# Mutating a nanobody against ribosomal protein bS6

The target was small ribosomal subunit protein bS6 from Dehalococcoides mccartyi.

Target sequence: MAASELLKSRVENLRDYELVVILTTDTPKEKVEAILEGISKTIAEKEGSFTEVNHWGKRKLAYLIGRYVEGYYVFIKMKAKPSSIRKISTDLRISEQVIRHMAINMDEE

Starting nanobody (VHH), numbered sequentially along the chain: QLQLVESGGGLVQAGGSMRLSCAASRNSFLPAMGWHRQAPGKQRELVAKIATLRIRYADSVKGRFTISRDNTKNTVYLQMNSLKVEDTAVYYCAALDFFEEPWYWGQGTQVTVSS

Computed backbone of the complex, before any changes:
Amino acid sequence: MAASELLKSRVENLRDYELVVILTTDTPKEKVEAILEGISKTIAEKEGSFTEVNHWGKRKLAYLIGRYVEGYYVFIKMKAKPSSIRKISTDLRISEQVIRHMAINMDEE
Amino acid sequence: QLQLVESGGGLVQAGGSMRLSCAASRNSFLPAMGWHRQAPGKQRELVAKIATLRIRYADSVKGRFTISRDNTKNTVYLQMNSLKVEDTAVYYCAALDFFEEPWYWGQGTQVTVSS
């Protein structure tokens, strides 16, 4: 039994995602772009890509988080494999500049 | 706690149109909103969902239904055209809340399509 044949049977498909990332309002522009570049590179390792990035900018949070009453909202339309999304989520969860993030799988019901 | 209020349901003749609305009780950002439906004896199914940049429809409603939202009011709409008897169901508004975990559901509004 060849391990390569078992791996082929577990092909992971690209899915349509929207990722929303809320950054701290004192995050410099250069750092915002670096975070987005990191996400892009992560999904590109497994054939993913951004299709659109929309910067909403500063918006009020639902509740005070730390010292922040506002956050910087970025929306990213992407195709990515679920495994890439899990890695992105891990990376974003530990980032000091990220207040919240959420990946919405548009192919799921 | 987030509350969702549907309106606009009722009785309509086959081939007709109807517009559903759903308002959220808060102005806070909601990453996604949508509509599901449940006919008697069937499981609840997705009709349409809308995020900020993306929309998805169930295959059974593509071309007939249009989902839209007004982010300034956290209100989602479902325009239903060319209605069929099989569209008869209770329609539920749903929203995904960033700050209070999982999907929230409205109480539902009945849509009845008569032949």

All structures and binding effects described here were predicted by computer, and none was measured.

## The contacts around target Met102 and Ile104

The first candidate, L96W, enlarged the binder's CDR3 residue Leu96, which rested against target Met102 and Ile104. The mutation was a large predicted loss for binding. The nanobody could no longer be placed reliably on the target, possibly because tryptophan's rigid double ring needed more room than the site offered. The starting design remained the baseline.

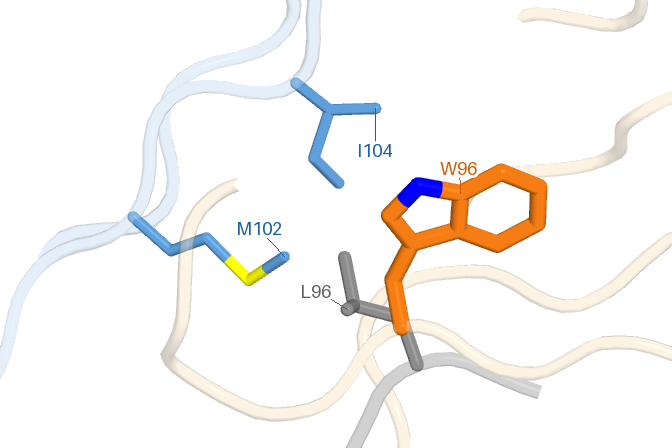
L96W beside target Met102 and Ile104, with the old side chain in gray, the new one in orange and target residues in blue. Each close-up shows one of several predicted models, with close polar atoms joined by dashes; the text follows the consensus of the predictions, so the two can differ.

A32L/F99H changed two binder loops. In CDR1, Ala32 only grazed target Ile104, while in CDR3, Phe99 lay against target Ala62, Ile65 and Arg100. The pair was predicted to make the nanobody bind better, and it became the baseline.

Leu32 reached target Ile104 and Met106, and His99 packed against target Tyr63 and hydrogen-bonded to it. Meanwhile, binder Ala51 lost touch with target Met106, and binder Leu96 with target Ile104. Leucine may have covered this hydrophobic patch better than alanine, but neither mutation was tested alone.

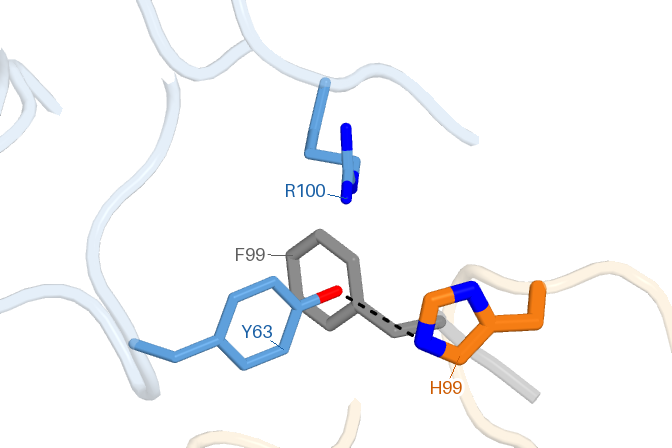
F99H near target Tyr63 and Arg100, with the old binder overlaid on the new pose.

L96H returned to binder Leu96, which now touched only target Met102. In this variant, the modelled bond with the target was weaker than in the baseline. His96 still met Met102, so the likely cost was chemical: a polar ring is a poorer partner than leucine for methionine's greasy side chain.

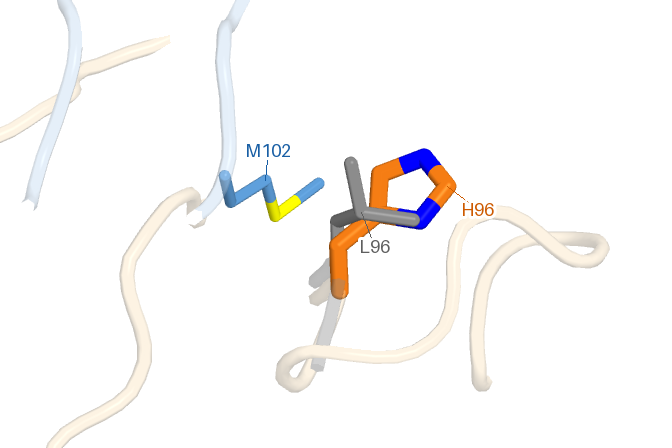
L96H next to target Met102.

L32F put an aromatic ring where binder Leu32 sat against target Ile104 and Met106. Compared with the baseline, it ranked far lower for predicted binding, and no dependable binding pose emerged. A space that accepted alanine and leucine may have been too tight for phenylalanine.

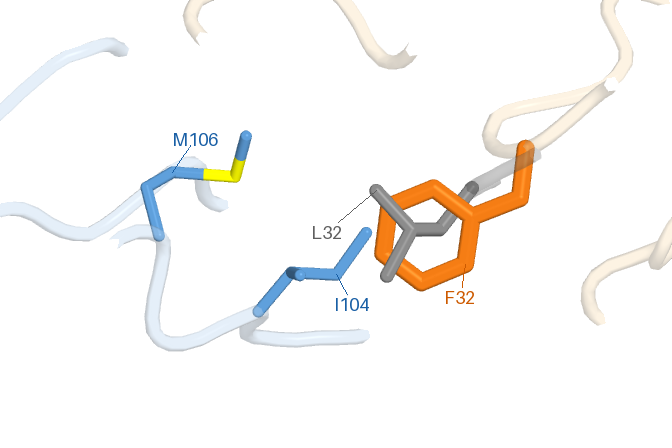
L32F with target Ile104 and Met106.

A51K/L96F/F98R altered three nonpolar binder residues. Ala51 in CDR2 touched target Glu18, Leu96 touched target Met102, and Phe98 in CDR3 nestled among target Val20, Ile22, Arg100, His101 and Met102. On this prediction, the combination would make binding much weaker. There was no trustworthy complex to inspect. Crowding at positions 51 and 96 was plausible, as was the cost of burying a positive charge near target Arg100, but the effects could not be separated.

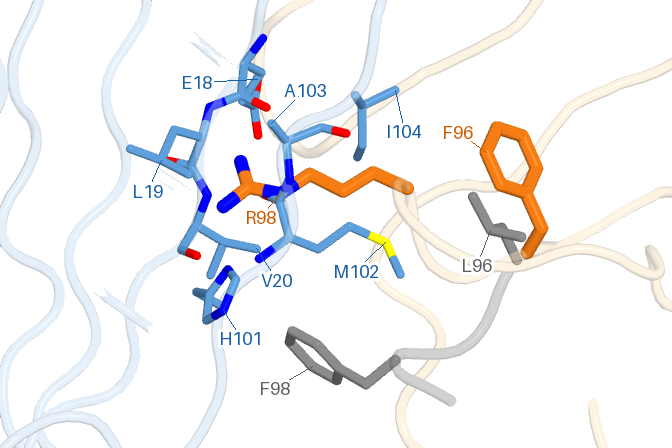
F98R and L96F overlaid on the earlier pose, near target Val20, His101, Met102 and Ile104.

## CDR2 along target Asp16 and Glu18

R54S shortened a well-connected CDR2 residue. Binder Arg54 formed a salt bridge with target Asp16, hydrogen-bonded to the backbone of target Tyr17 and Met78, and used its own backbone to bond with target Glu18. It also leaned on target Met106 and the positively charged Lys77. The mutation was a predicted gain for binding and joined A32L/F99H in the baseline.

Ser54 kept the backbone bond and the Met106 contact and added a hydrogen bond to Glu18. Binder Arg56 settled against target Asp16, while binder His99 lost its hydrogen bond to target Tyr63. Relief from repulsion by Lys77, together with a compact polar contact, probably outweighed what arginine had supplied.

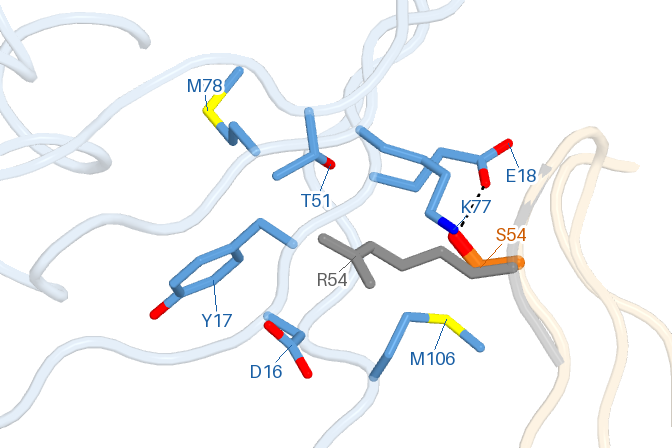
R54S among target Asp16, Glu18, Lys77 and Met106.

## CDR1, CDR3 and the acidic patch

P31A/H99F replaced binder Pro31, a CDR1 residue touching target Met102, and binder His99, which now had no stable partner. The nanobody was predicted to bind about as well as before, so the pair was not kept. Phe99 spread across target Ile22, Leu61, Ala62, Tyr63 and Ile65 and made a backbone hydrogen bond to Tyr63, whereas Ala31 only brushed target Met102 and Ile104. Binder Phe29 gained target Val20, and binder Ala51 lost target Glu18. These gains and losses may have cancelled.

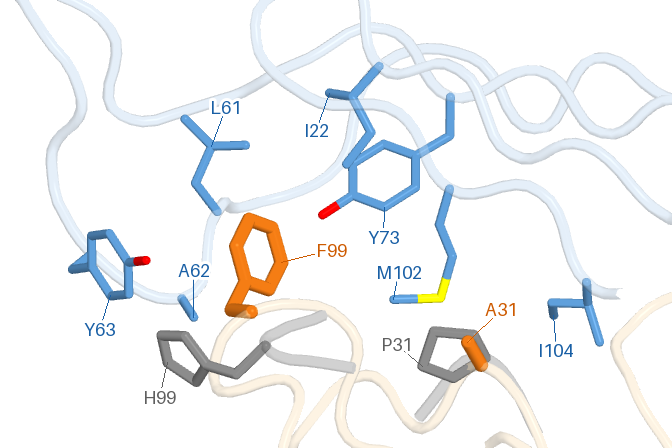
H99F and P31A near target Ile22, Tyr63 and Met102, with the old binder overlaid on the new pose.

P31A/R56K/P102R combined the same Pro31 mutation with two others. Binder Arg56, in CDR2, formed salt bridges with target Asp16 and Asp107 and touched target Met106, while binder Pro102, in CDR3, had no lasting contact. Predicted binding was about as strong as in the baseline, which stayed in place.

Lys56 preserved both salt bridges, Ala31 made only glancing contact, and Arg102 found no steady partner. Binder Phe98 and His99 gained backbone hydrogen bonds to target Arg100, without an evident net benefit.

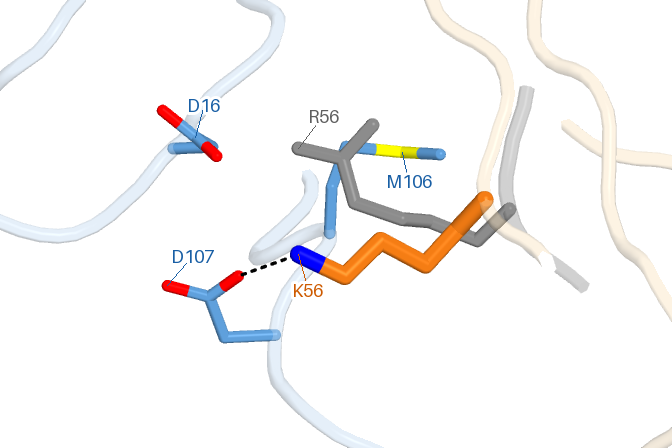
The R56K part of this candidate, with target Asp16, Met106 and Asp107.

R56K was then tried alone, again replacing the binder arginine that bridged target Asp16 and Asp107. It ranked about level with the baseline for predicted binding and was not adopted. Lysine held both salt bridges but lost the packing on target Met106, suggesting that either positive side chain could serve this acidic patch.

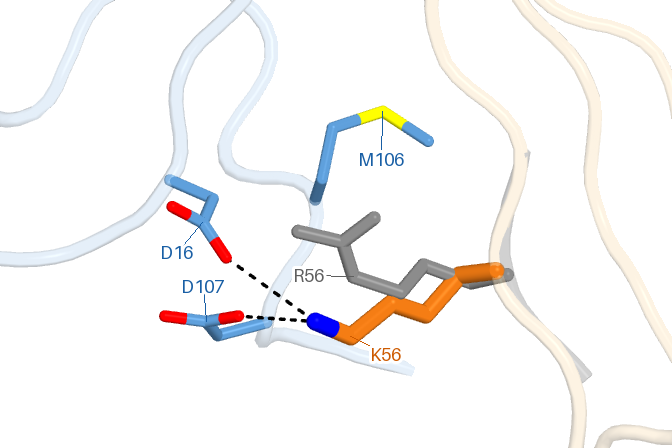
R56K alone, with target Asp16, Met106 and Asp107.

## The target's sheet and flanking loops

N27W/K49Q/F98Y involved all three binder CDRs. Asn27 skimmed target Ala62, Lys49 touched target Met106 and hydrogen-bonded to the backbone of target Asn105 and Glu108, and Phe98 occupied the patch around target Val20 and Met102. The calculation indicated that these mutations would make binding much weaker.

Trp27 gained packing on target Lys60, Leu61 and Ala62, but Gln49 lost the hydrogen bonds, and Tyr98 retained only target Ile22 and Arg100. Glutamine lacks lysine's reach and charge, and tyrosine's hydroxyl may have suited the nonpolar patch poorly. Either could have outweighed the new loop contacts.

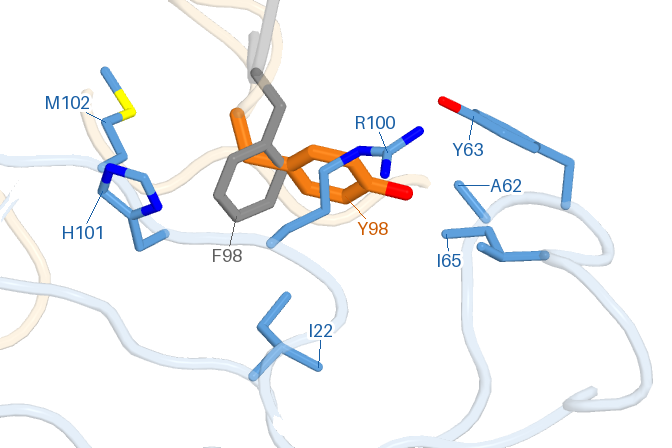
F98Y among target Ile22, Arg100, His101 and Met102.

F29Y/R56N changed binder Phe29, which lay on target Trp56, Leu61 and Phe75, along with the salt-bridging binder Arg56. The pair was roughly neutral for predicted binding and was set aside. Tyr29 packed against target Trp56, Tyr73 and Phe75, and Asn56 traded the salt bridges for a hydrogen bond to the backbone of target Met106. A charge at binder position 56 thus seemed dispensable, at least in this pairing.

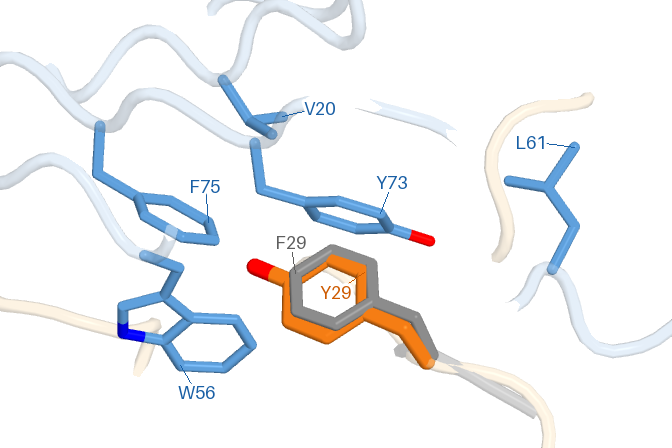
F29Y near target Trp56, Leu61, Tyr73 and Phe75.

W103Y shrank binder Trp103, a CDR3 residue in contact with target Glu109. It was predicted to make the nanobody bind far worse. The binder adopted a different pose, with Tyr103 against target Leu64 and Ile65. The lost Glu109 contact hardly explained so large an effect, and the tryptophan may instead have been supporting the shape of CDR3.

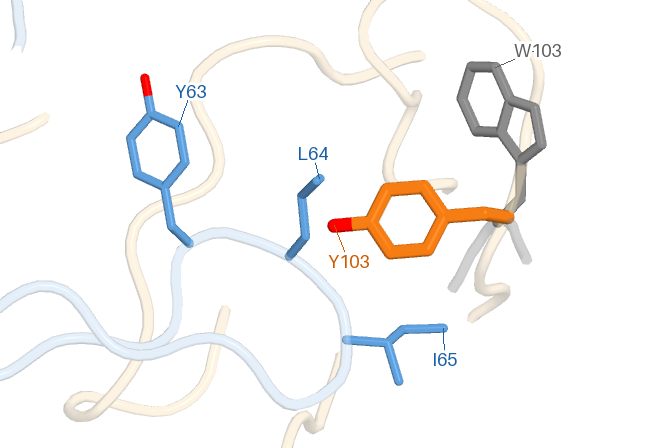
W103Y near target Tyr63, Leu64 and Ile65, with the old binder overlaid on the new pose.

L53F enlarged binder Leu53 in CDR2, which fitted among target Glu18, Glu52, Asn54, Phe75 and Lys77 and bonded to Glu18 through its backbone. Computed binding was weaker than in the baseline. Phe53 kept those contacts and added target Ile76, but its neighbors rearranged: binder Lys49 lost its bond to target Asn105, and binder Thr52 came away from target Trp56. The ring probably fitted at the expense of the surrounding loop.

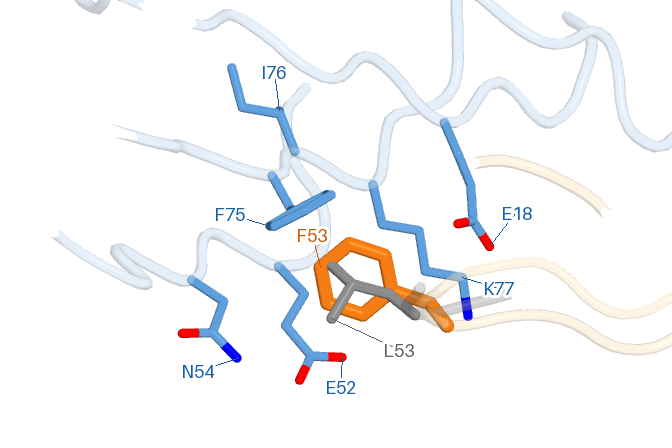
L53F among target Glu18, Glu52, Asn54, Phe75, Ile76 and Lys77.

N27D/F29W/P31N stayed within the binder's CDR1, where Asn27 grazed target Ala62, Phe29 met target Trp56, Leu61 and Phe75, and Pro31 touched target Met102. Set against the baseline, it ranked lower for predicted binding. Asp27 had no stable partner, Trp29 lost Leu61, and Asn31 still touched Met102. Extra bulk at position 29 or a polar group beside methionine might have been responsible.

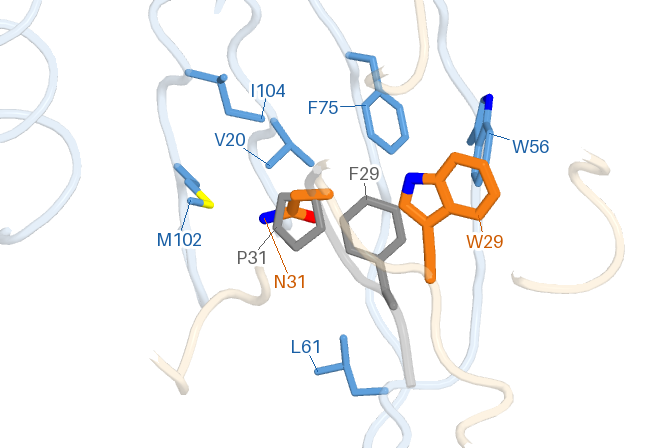
F29W and P31N near target Trp56, Leu61, Phe75 and Met102.

R26D/K49Y/L53H replaced binder Arg26, a CDR1 residue resting on target Leu64, along with Lys49, which held the target backbone at Asn105 and Glu108, and Leu53, beside target Glu18 and Phe75. As modelled, the trio would make binding much weaker, and it yielded no convincing pose. The result fitted the earlier losses involving positions 49 and 53, though the charge reversal at position 26 could also have contributed.

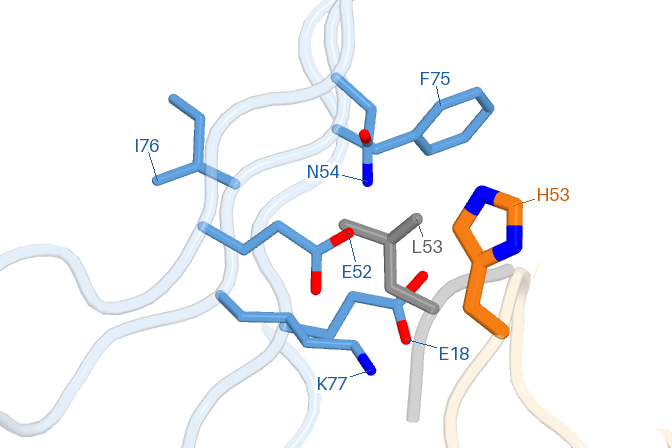
L53H near target Glu18, Asn54, Phe75 and Lys77.

S54A/R56K/W103Y changed the binder's Ser54, hydrogen-bonded to target Glu18, its Arg56, paired with target Asp16 and Asp107, and its Trp103, against target Glu109. The combination was a large predicted loss for binding, with no reliable placement on the target. W103Y was the leading suspect, since it had been very damaging alone while R56K had been neutral. Removing serine's hydroxyl may have added to the cost.

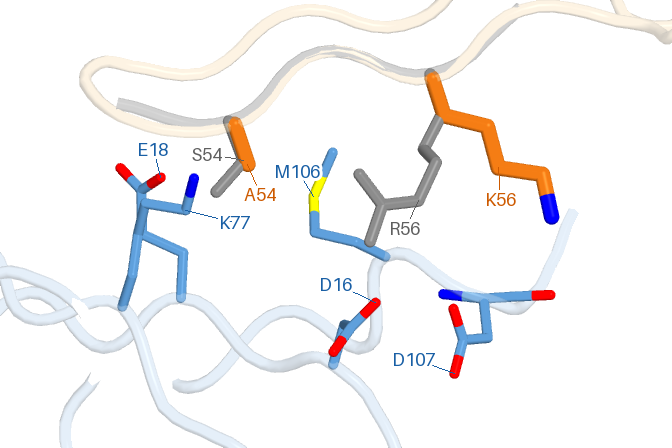
R56K and S54A overlaid on the earlier pose, near target Asp16, Glu18, Met106 and Asp107.

P31A/H99F/P102R regrouped earlier mutations. Binder Pro31 touched target Met102, while binder His99 and Pro102 lacked steady contacts. Together, the mutations were predicted to make the nanobody bind better, and all were kept.

Phe99 packed against target Ile22, Leu61, Ala62, Tyr63, Ile65 and Arg100, and Ala31 lightly touched target Met102 and Ile104. Binder Phe29 again gained target Val20, and binder Ala51 lost target Glu18. Only P102R separated this candidate from the neutral P31A/H99F, yet Arg102 made no stable contact and had brought no gain alongside P31A/R56K. The contacts left this largely unexplained, though replacing proline may have helped CDR3 seat Phe99.

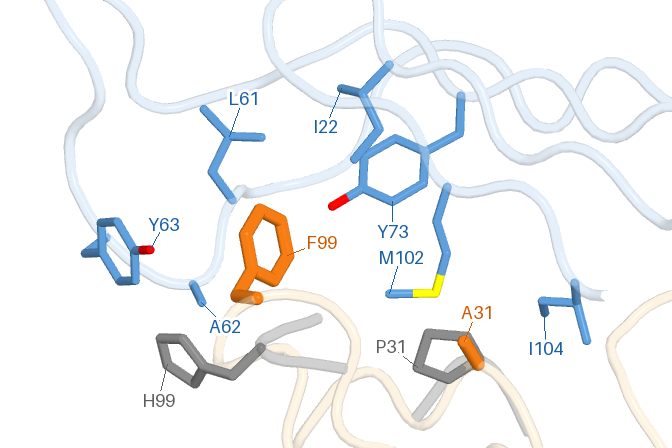
H99F and P31A from the triple mutant near target Ile22, Leu61, Tyr63 and Met102, with the old binder overlaid on the new pose.

## The whole interface

That candidate was the best overall and ranked far above the start for predicted binding. It carried P31A/A32L/R54S/P102R, with position 99 back at its original phenylalanine.

Final sequence: QLQLVESGGGLVQAGGSMRLSCAASRNSFLALMGWHRQAPGKQRELVAKIATLSIRYADSVKGRFTISRDNTKNTVYLQMNSLKVEDTAVYYCAALDFFEERWYWGQGTQVTVSS

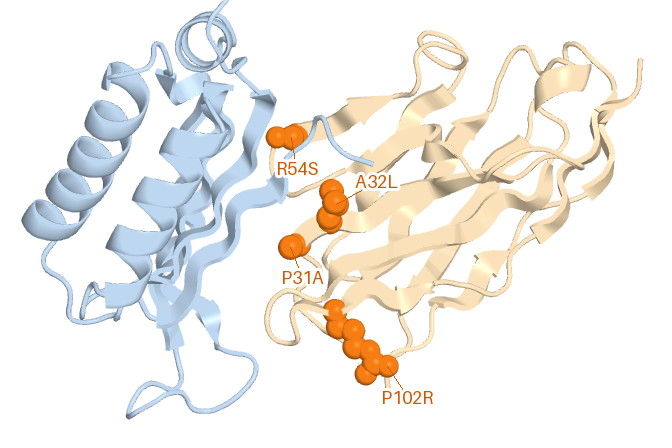
The final complex, with the target in pale blue, the binder in pale orange and side chains that differ from the start as orange spheres.

The predictions favored a binder that covered the hydrophobic face of bS6 with well-sized side chains. Aromatic rings suited three binder positions: Phe29 against target Val20, Trp56, Tyr73 and Phe75, Phe98 around target Val20, Ile22 and Met102, and Phe99 along the target loop from Leu61 to Ile65, best accompanied by binder Ala31 and Arg102. Leucine suited binder positions 32 and 96, over target Met102, Ile104 and Met106, and position 53, beside target Phe75.

For polar contacts, they favored the backbone of binder residues 52 to 54 bonding to target Glu18, a small serine at position 54, and Lys49 reaching the backbone of the target's tail. Binder position 56 was more forgiving, accepting arginine, lysine or, alongside F29Y, asparagine. The predictions argued against rings in place of the three leucines, an arginine crowding target Lys77, and tyrosine in place of binder Trp103. Replacing binder Lys49 or Phe98 also looked risky, although that evidence came only from combined mutations.